A nanobody against an Enterococcus CENP-V/GFA domain

The target is a CENP-V/GFA domain-containing protein from Enterococcus, or possibly one domain of it. Its sequence is: MDVSGSCLCGKVTINLTGVAKEITVCHCSLCQKFHGGPMFALAPCAEDQIALQGAKWLRRYDSSEWAQRGFCSQCGSSLFFYLKEAHTYFFAAGLFGNLPEAVLTEEIYTKDQPHFYHFAEPTTRWQKLQNP

The binder is a nanobody of 123 residues, which starts as: EVQLVESGGGLVQPGRSLTLSCAASGFTSKFFISGWYRQAPGKQRELVAAIMGGETEYADSVKGRFTISRDNAKNSIYLQMNSLRPEDTALYYCAILLLDRGRDGASRLKYYWGQGTQVTVSS

The two are predicted to dock like this:
Amino acid sequence: MDVSGSCLCGKVTINLTGVAKEITVCHCSLCQKFHGGPMFALAPCAEDQIALQGAKWLRRYDSSEWAQRGFCSQCGSSLFFYLKEAHTYFFAAGLFGNLPEAVLTEEIYTKDQPHFYHFAEPTTRWQKLQNP
Amino acid sequence: EVQLVESGGGLVQPGRSLTLSCAASGFTSKFFISGWYRQAPGKQRELVAAIMGGETEYADSVKGRFTISRDNAKNSIYLQMNSLRPEDTALYYCAILLLDRGRDGASRLKYYWGQGTQVTVSS
Repeated sequence: MDVSGSCLCGKVTINLTGVAKEITVCHCSLCQKFHGGPMFALAPCAEDQIALQGAKWLRRYDSSEWAQRGFCSQCGSSLFFYLKEAHTYFFAAGLFGNLPEAVLTEEIYTKDQPHFYHFAEPTTRWQKLQNP
Repeated sequence: EVQLVESGGGLVQPGRSLTLSCAASGFTSKFFISGWYRQAPGKQRELVAAIMGGETEYADSVKGRFTISRDNAKNSIYLQMNSLRPEDTALYYCAILLLDRGRDGASRLKYYWGQGTQVTVSS
């Protein structure tokens, strides 16, 4: 699917091409802090799938040796999780509105999931990262 | 074509050590996750150890005895197995998770597997 979205204030706009429809939810404690809840992540995007405008308002936080989290410096909107070695972005699904083709299929880091919520959708659930 | 080749298995006595190696080839992207899995006869395959960046994860049954490591220059993943027990007897598989670009233009994470190497711990 091809999708367009923005941060809350509109200064950062993002166009993605060829995004798979499957949504993964990450319950890890870092996602809880960064997003104020679990992260609803779009399927992974390579750099050539991404057209971002408003880069002067994009800030990156080095959350570990291997990962960054991006956000809007004007409004604070959480934008993405980025894997440095793989050059791979996971955008926050909420930036793109309803996404009528998207489906929630997978949950990761369920070991950190707060007890006060559960999803009705049938998903593959993993205690930590995916391990088939 | 992505290929994973495990080596280093064998028959050893309890308390001894083995080092498993996995040579990965046939891809241009970097590993996203790599790991070792094992399957004993009549049991389901289970995660033994995984590594992504500087973060490692171990099954509770092997913590403190097994160590996963990765050599990016050789595209190789290793499992050092110390203080082996009969319960560690299994077929050990190497796996990597790569970002794969499909012909439909969609990127997805995909697991690639080796054929396995047998570890038998017996007196």

The site takes in the target's Gly18 to Ala20, Pro44 to Gln49, Trp66, Leu83 to Thr88, and the C-terminal stretch from Lys128 to Pro132. The nanobody meets it with all three CDR loops and part of its framework. Numbering runs sequentially along each chain and follows no antibody scheme. Every structure and change in binding here comes from computation, with nothing measured.

We begin by changing the binder's alanine 106 to isoleucine, in CDR3, and the variant is predicted to bind better. Alanine touches the target's Ala20, while isoleucine reaches Gly18 as well. Other contacts shift, and the binder's Asn72 gains a hydrogen bond to the target's Glu85. A branched hydrophobic side chain probably fits this surface better than a methyl group. This becomes the current lead, on which we build until something improves on it.

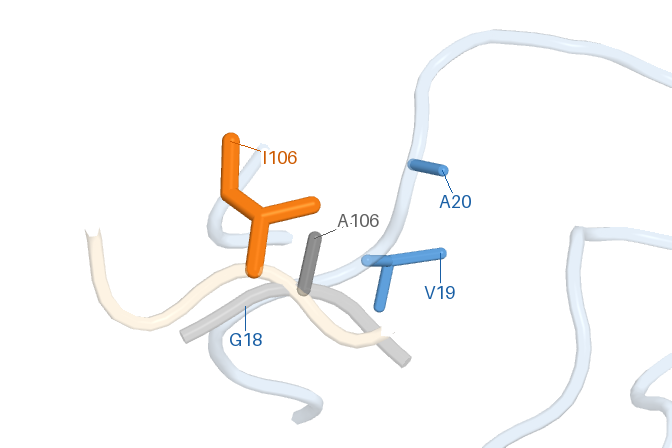
Alanine 106 to isoleucine, with the old side chain in gray, the new one in orange, and the target's Gly18, Val19 and Ala20 in blue. Dashes in these pictures mark polar contacts in a single prediction; a bond that most other predictions lack is treated as absent in the text.

In CDR2, glycine 54 to glutamate reduces predicted binding. Glycine only grazes the target's Trp66. Glutamate rests against that ring, but brings its negative charge near the target's Glu65, and the repulsion likely outweighs the added packing.

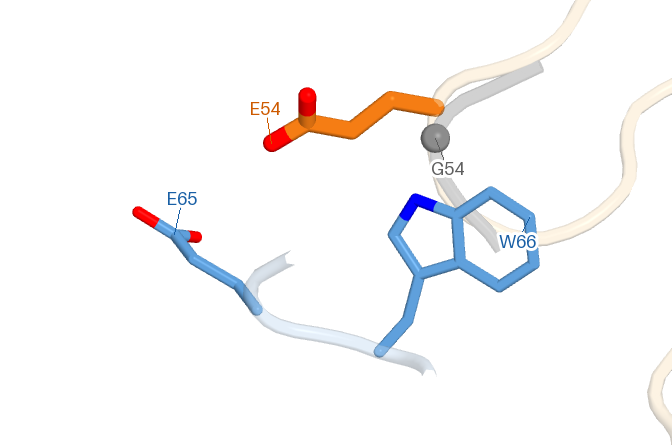
Glycine 54 to glutamate, beside the target's Glu65 and Trp66.

Phenylalanine 31 to tyrosine, in CDR1, leaves predicted binding about the same. Either ring makes only glancing contact with the target's Ala86, so the added hydroxyl seems to have little to do. We keep phenylalanine.

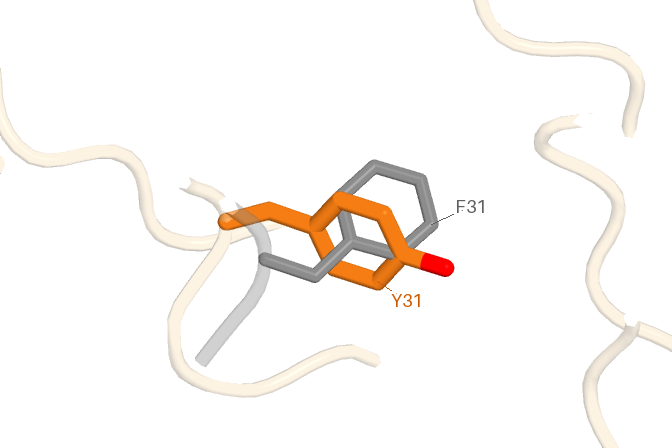
Phenylalanine 31 to tyrosine, with no target residue near enough to draw.

Back in CDR3, the variant with leucine 109 to tyrosine is predicted to bind far worse. Leucine lies against the target's Pro44. Tyrosine does too and extends to the target's Phe90, but the binder's Leu99 loses touch with the target's Cys45. The bulky ring may disturb the packing around it.

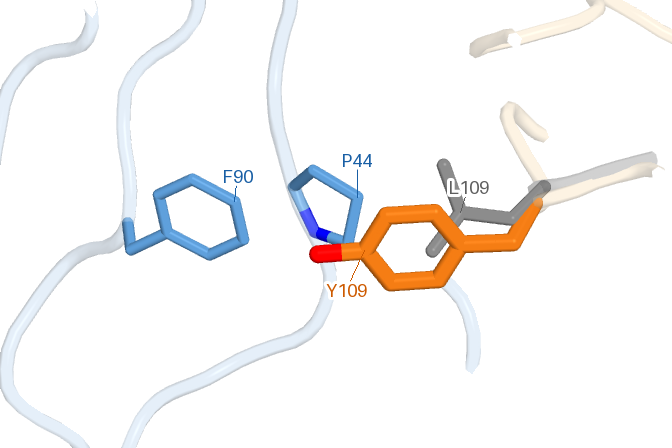
Leucine 109 to tyrosine, with the target's Pro44 and Phe90.

Leucine 99 to glutamate, in the same loop, is predicted to destabilize the complex severely. Leucine covers the target's Pro44, Cys45 and Ala46. With glutamate there is no reliable placement from which to read contacts, but burying a charge against this nonpolar patch would plausibly be costly.

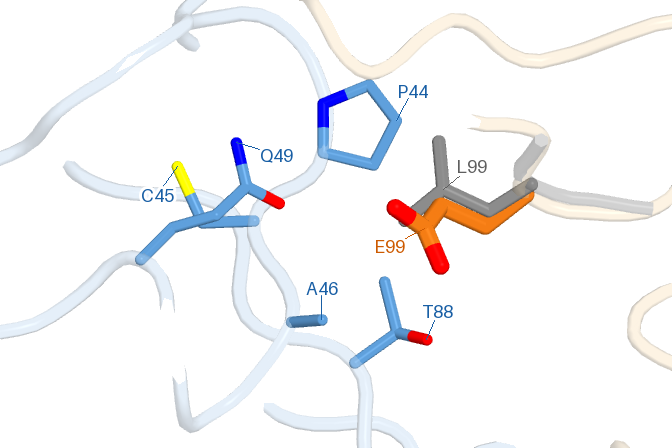
Leucine 99 to glutamate, among the target's Pro44, Cys45, Ala46, Gln49 and Thr88.

When we change phenylalanine 32 to valine, in CDR1, predicted binding is essentially unchanged. The ring contacts the target's Pro44, Leu83, Ala86, Thr88 and Phe90, whereas valine just brushes Leu83. The contacts do not explain why giving up so much costs so little. The current lead stands.

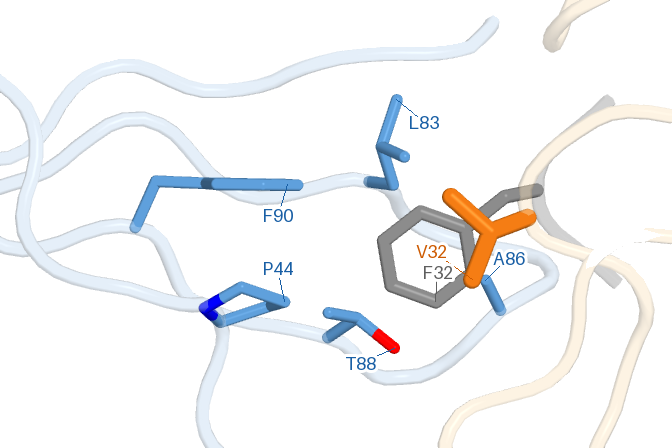
Phenylalanine 32 to valine, with the target's Pro44, Leu83, Ala86, Thr88 and Phe90.

We return to CDR3 with isoleucine 106 to histidine, and predicted binding is sharply reduced. Histidine still touches the target's Gly18 and Ala20. However, among other shifts, the binder's Ser107 loses its backbone hydrogen bond to Gly18, and the binder's Leu99 leaves the target's Cys45. A flat, more polar ring may seat the loop less well.

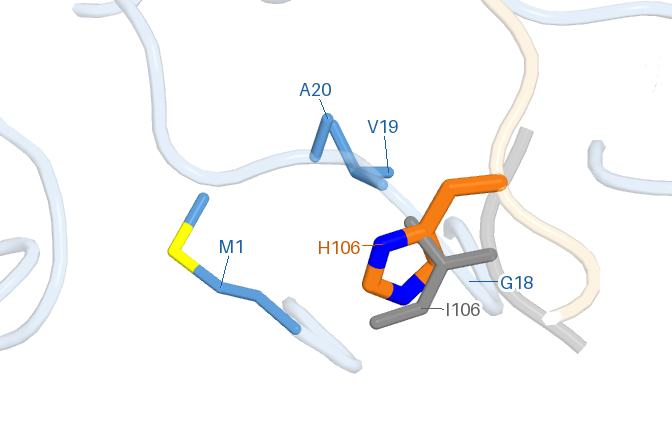
Isoleucine 106 to histidine, near the target's Met1, Gly18, Val19 and Ala20.

Isoleucine 106 to methionine gives a variant that is predicted to bind worse. Methionine adds the target's Val19 to the contacts isoleucine makes, and the binder's Arg108 gains a salt bridge to the target's Glu22. Yet the same backbone bond and Cys45 contact disappear as with histidine, which suggests that shape matters here as well as hydrophobicity.

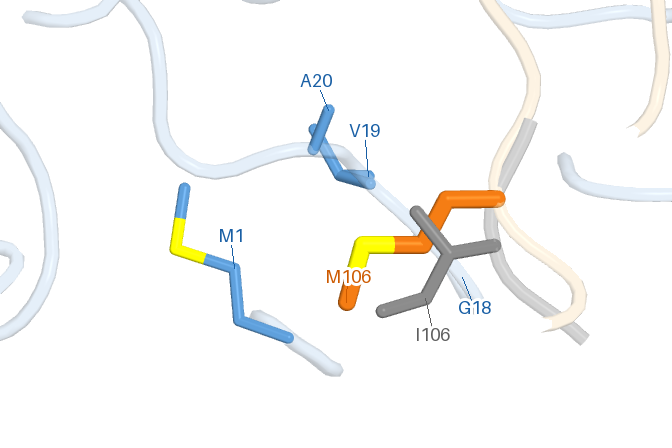
Isoleucine 106 to methionine, near the target's Met1, Gly18, Val19 and Ala20.

With isoleucine 106 to valine, predicted binding holds roughly steady. Valine keeps the contact with the target's Ala20 but not with Gly18, so side-chain packing on Gly18 looks dispensable. Valine and isoleucine both branch at the beta carbon, unlike alanine, histidine and methionine, and that may steady the loop. Isoleucine stays.

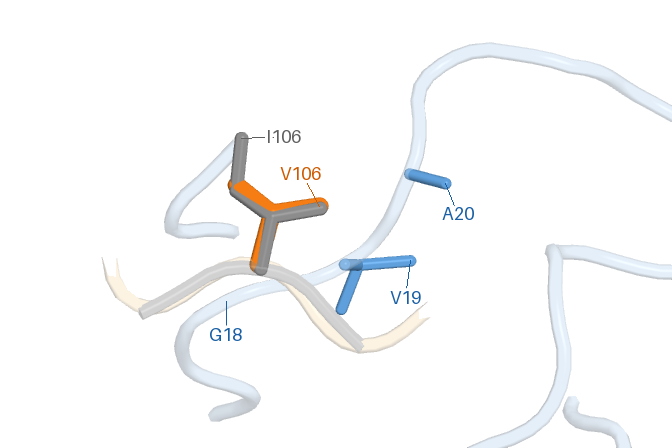
Isoleucine 106 to valine, against the target's Gly18, Val19 and Ala20.

Elsewhere in CDR3, arginine 101 to serine is predicted to destabilize the complex greatly. Arginine forms a salt bridge with the target's Asp48, while the short, neutral serine finds no lasting partner. Losing that charge pair is the likely cause.

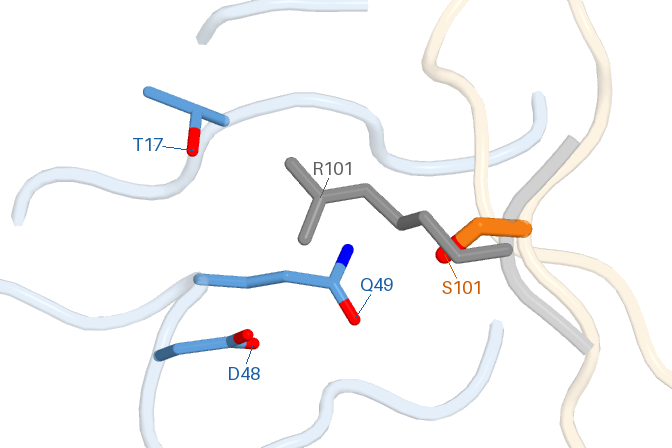
Arginine 101 to serine, with the target's Thr17, Asp48 and Gln49.

Near the end of CDR3, tyrosine 111 to tryptophan improves predicted binding. Tyrosine hydrogen-bonds to the backbone of the target's Gln130 and leans on its Pro132. Tryptophan gives up that bond but lies against both residues, and the binder's Ile33 also comes into contact with Gln130. Aromatic rings pair well with proline, and the broader ring apparently more than repays the lost bond. This variant is now the current lead.

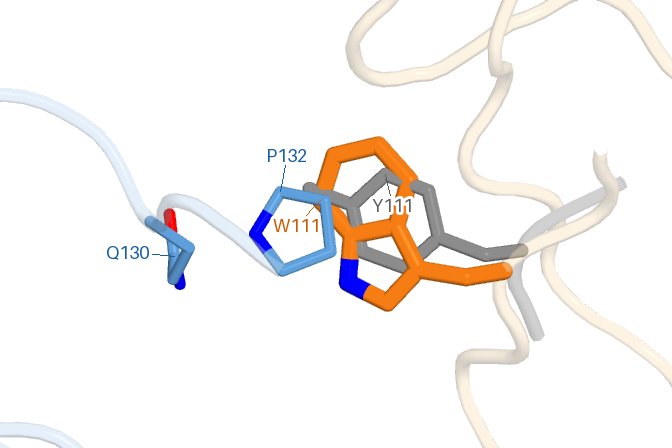
Tyrosine 111 to tryptophan, beside the target's Gln130 and Pro132.

In CDR2, the variant with glutamate 57 to tryptophan is predicted to bind worse. Both residues lie along the target's Lys128, but the hydrogen bond to the backbone of the target's Leu129 goes, as does the bond from the binder's Thr56 backbone to Lys128. Contacts gained elsewhere do not seem to compensate, and an acid probably suits the nearby lysine better.

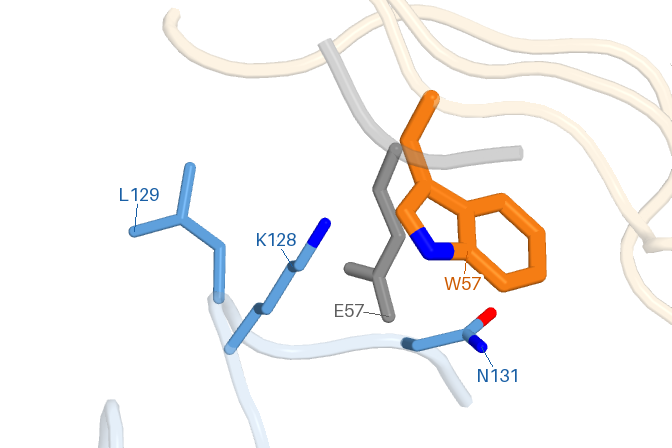
Glutamate 57 to tryptophan, with the target's Lys128, Leu129 and Asn131.

Close by, we change glutamate 55 to methionine, and predicted binding is reduced. Glutamate touches the target's Trp66 and hydrogen-bonds to its Tyr109. Methionine keeps Trp66 and adds the target's Leu129, but drops the hydrogen bond, and the binder's Thr56 again loses its bond to the target's Lys128. Hydrophobic contact appears a poor substitute for this polar network.

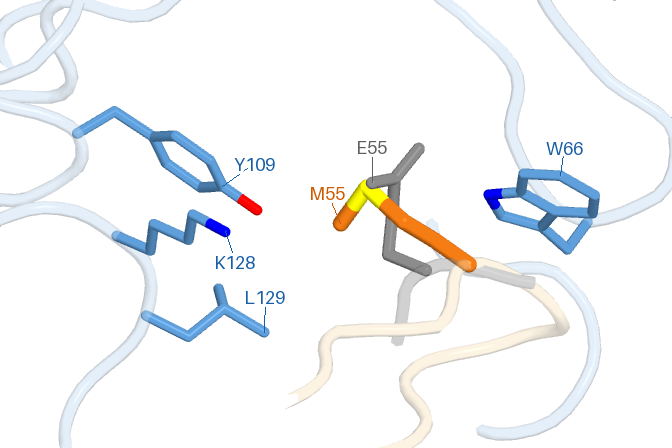
Glutamate 55 to methionine, among the target's Trp66, Tyr109, Lys128 and Leu129.

Serine 107 to threonine, in CDR3, is predicted to destabilize the complex. Threonine preserves both the backbone pairing with the target's Gly18 and the hydrogen bond to its Gln49, and even adds packing against Gln49. The contacts leave this result unexplained.

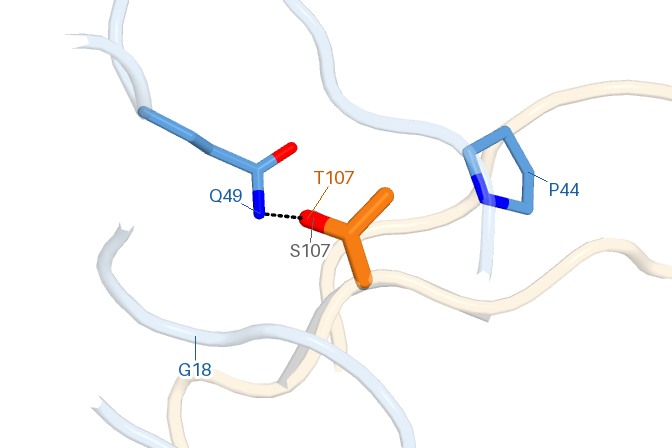
Serine 107 to threonine, with the target's Gly18, Pro44 and Gln49.

In CDR1, phenylalanine 32 to isoleucine is predicted to stabilize the complex. In the current lead the ring sits against the target's Leu83 and Phe90, while isoleucine only skims the target's Leu83, Ala86 and Thr88. The binder's Met52 meanwhile gains contact with the target's Trp66. The benefit may be indirect, though the contacts do not settle why isoleucine helps when valine does not. We carry this mutation forward.

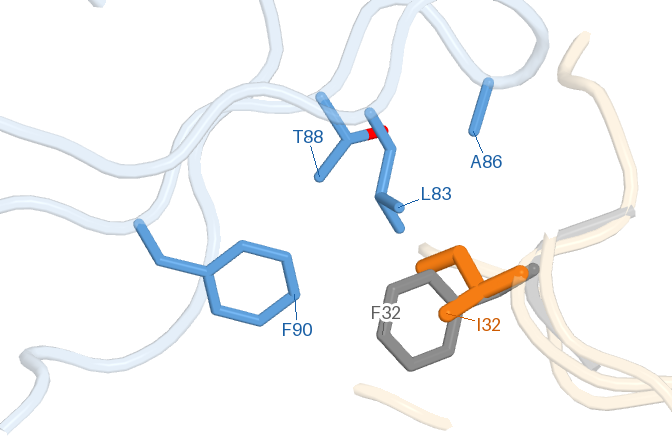
Phenylalanine 32 to isoleucine, with the target's Leu83, Ala86, Thr88 and Phe90.

Methionine 52 to valine, in CDR2, greatly reduces predicted binding. Methionine spans the target's Trp66, Leu83 and Leu129, and valine reaches only Leu129. The binder's Glu55 also loses its hydrogen bond to the target's Tyr109 and its salt bridge to the target's Lys128. The long, flexible side chain probably fills a space that valine cannot.

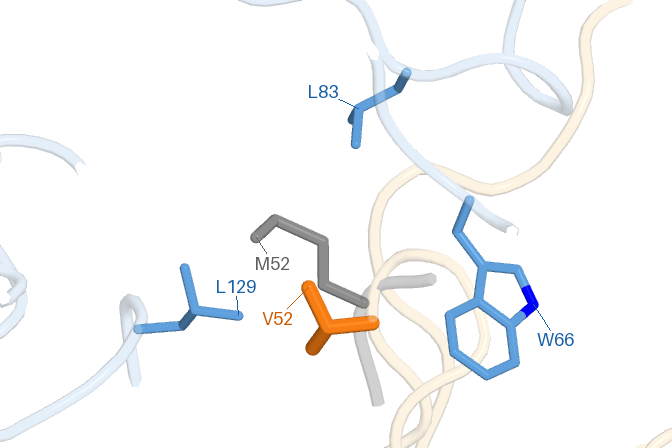
Methionine 52 to valine, with the target's Trp66, Leu83 and Leu129.

The best design overall combines alanine 106 to isoleucine, tyrosine 111 to tryptophan and phenylalanine 32 to isoleucine. It is predicted to bind far better than the starting nanobody, and its interface is modelled with confidence. Its sequence is: EVQLVESGGGLVQPGRSLTLSCAASGFTSKFIISGWYRQAPGKQRELVAAIMGGETEYADSVKGRFTISRDNAKNSIYLQMNSLRPEDTALYYCAILLLDRGRDGISRLKWYWGQGTQVTVSS

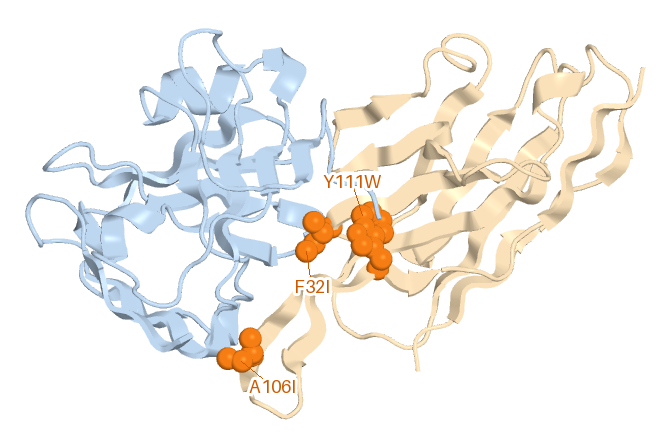
The whole final complex, with the target in pale blue, the binder in pale orange, and the side chains that differ from the start as orange spheres.

So what does this target want from a binder? In CDR3, the predictions favor leucines at 99 and 109 against the target's Pro44, and arginine at 101 to pair with its Asp48. They favor isoleucine or valine at 106 beside the target's Ala20, serine at 107, and tryptophan at 111 on the target's Pro132. In CDR2, they favor a long hydrophobic methionine at 52, with glutamates at 55 and 57 making polar contacts around the target's Tyr109, Lys128 and Leu129. In CDR1, isoleucine is preferred at 32, while 31 accepts phenylalanine or tyrosine.

The predictions argue most strongly against shortening the binder's Met52 or Arg101, putting an acid at 99, or placing a polar ring at 106 or 109. They also disfavor an acid at 54 near the target's Glu65, hydrophobic replacements at 55 and 57, methionine at 106 and threonine at 107. Several of those mutations touch more of the target, so added contact alone is a poor guide to predicted binding.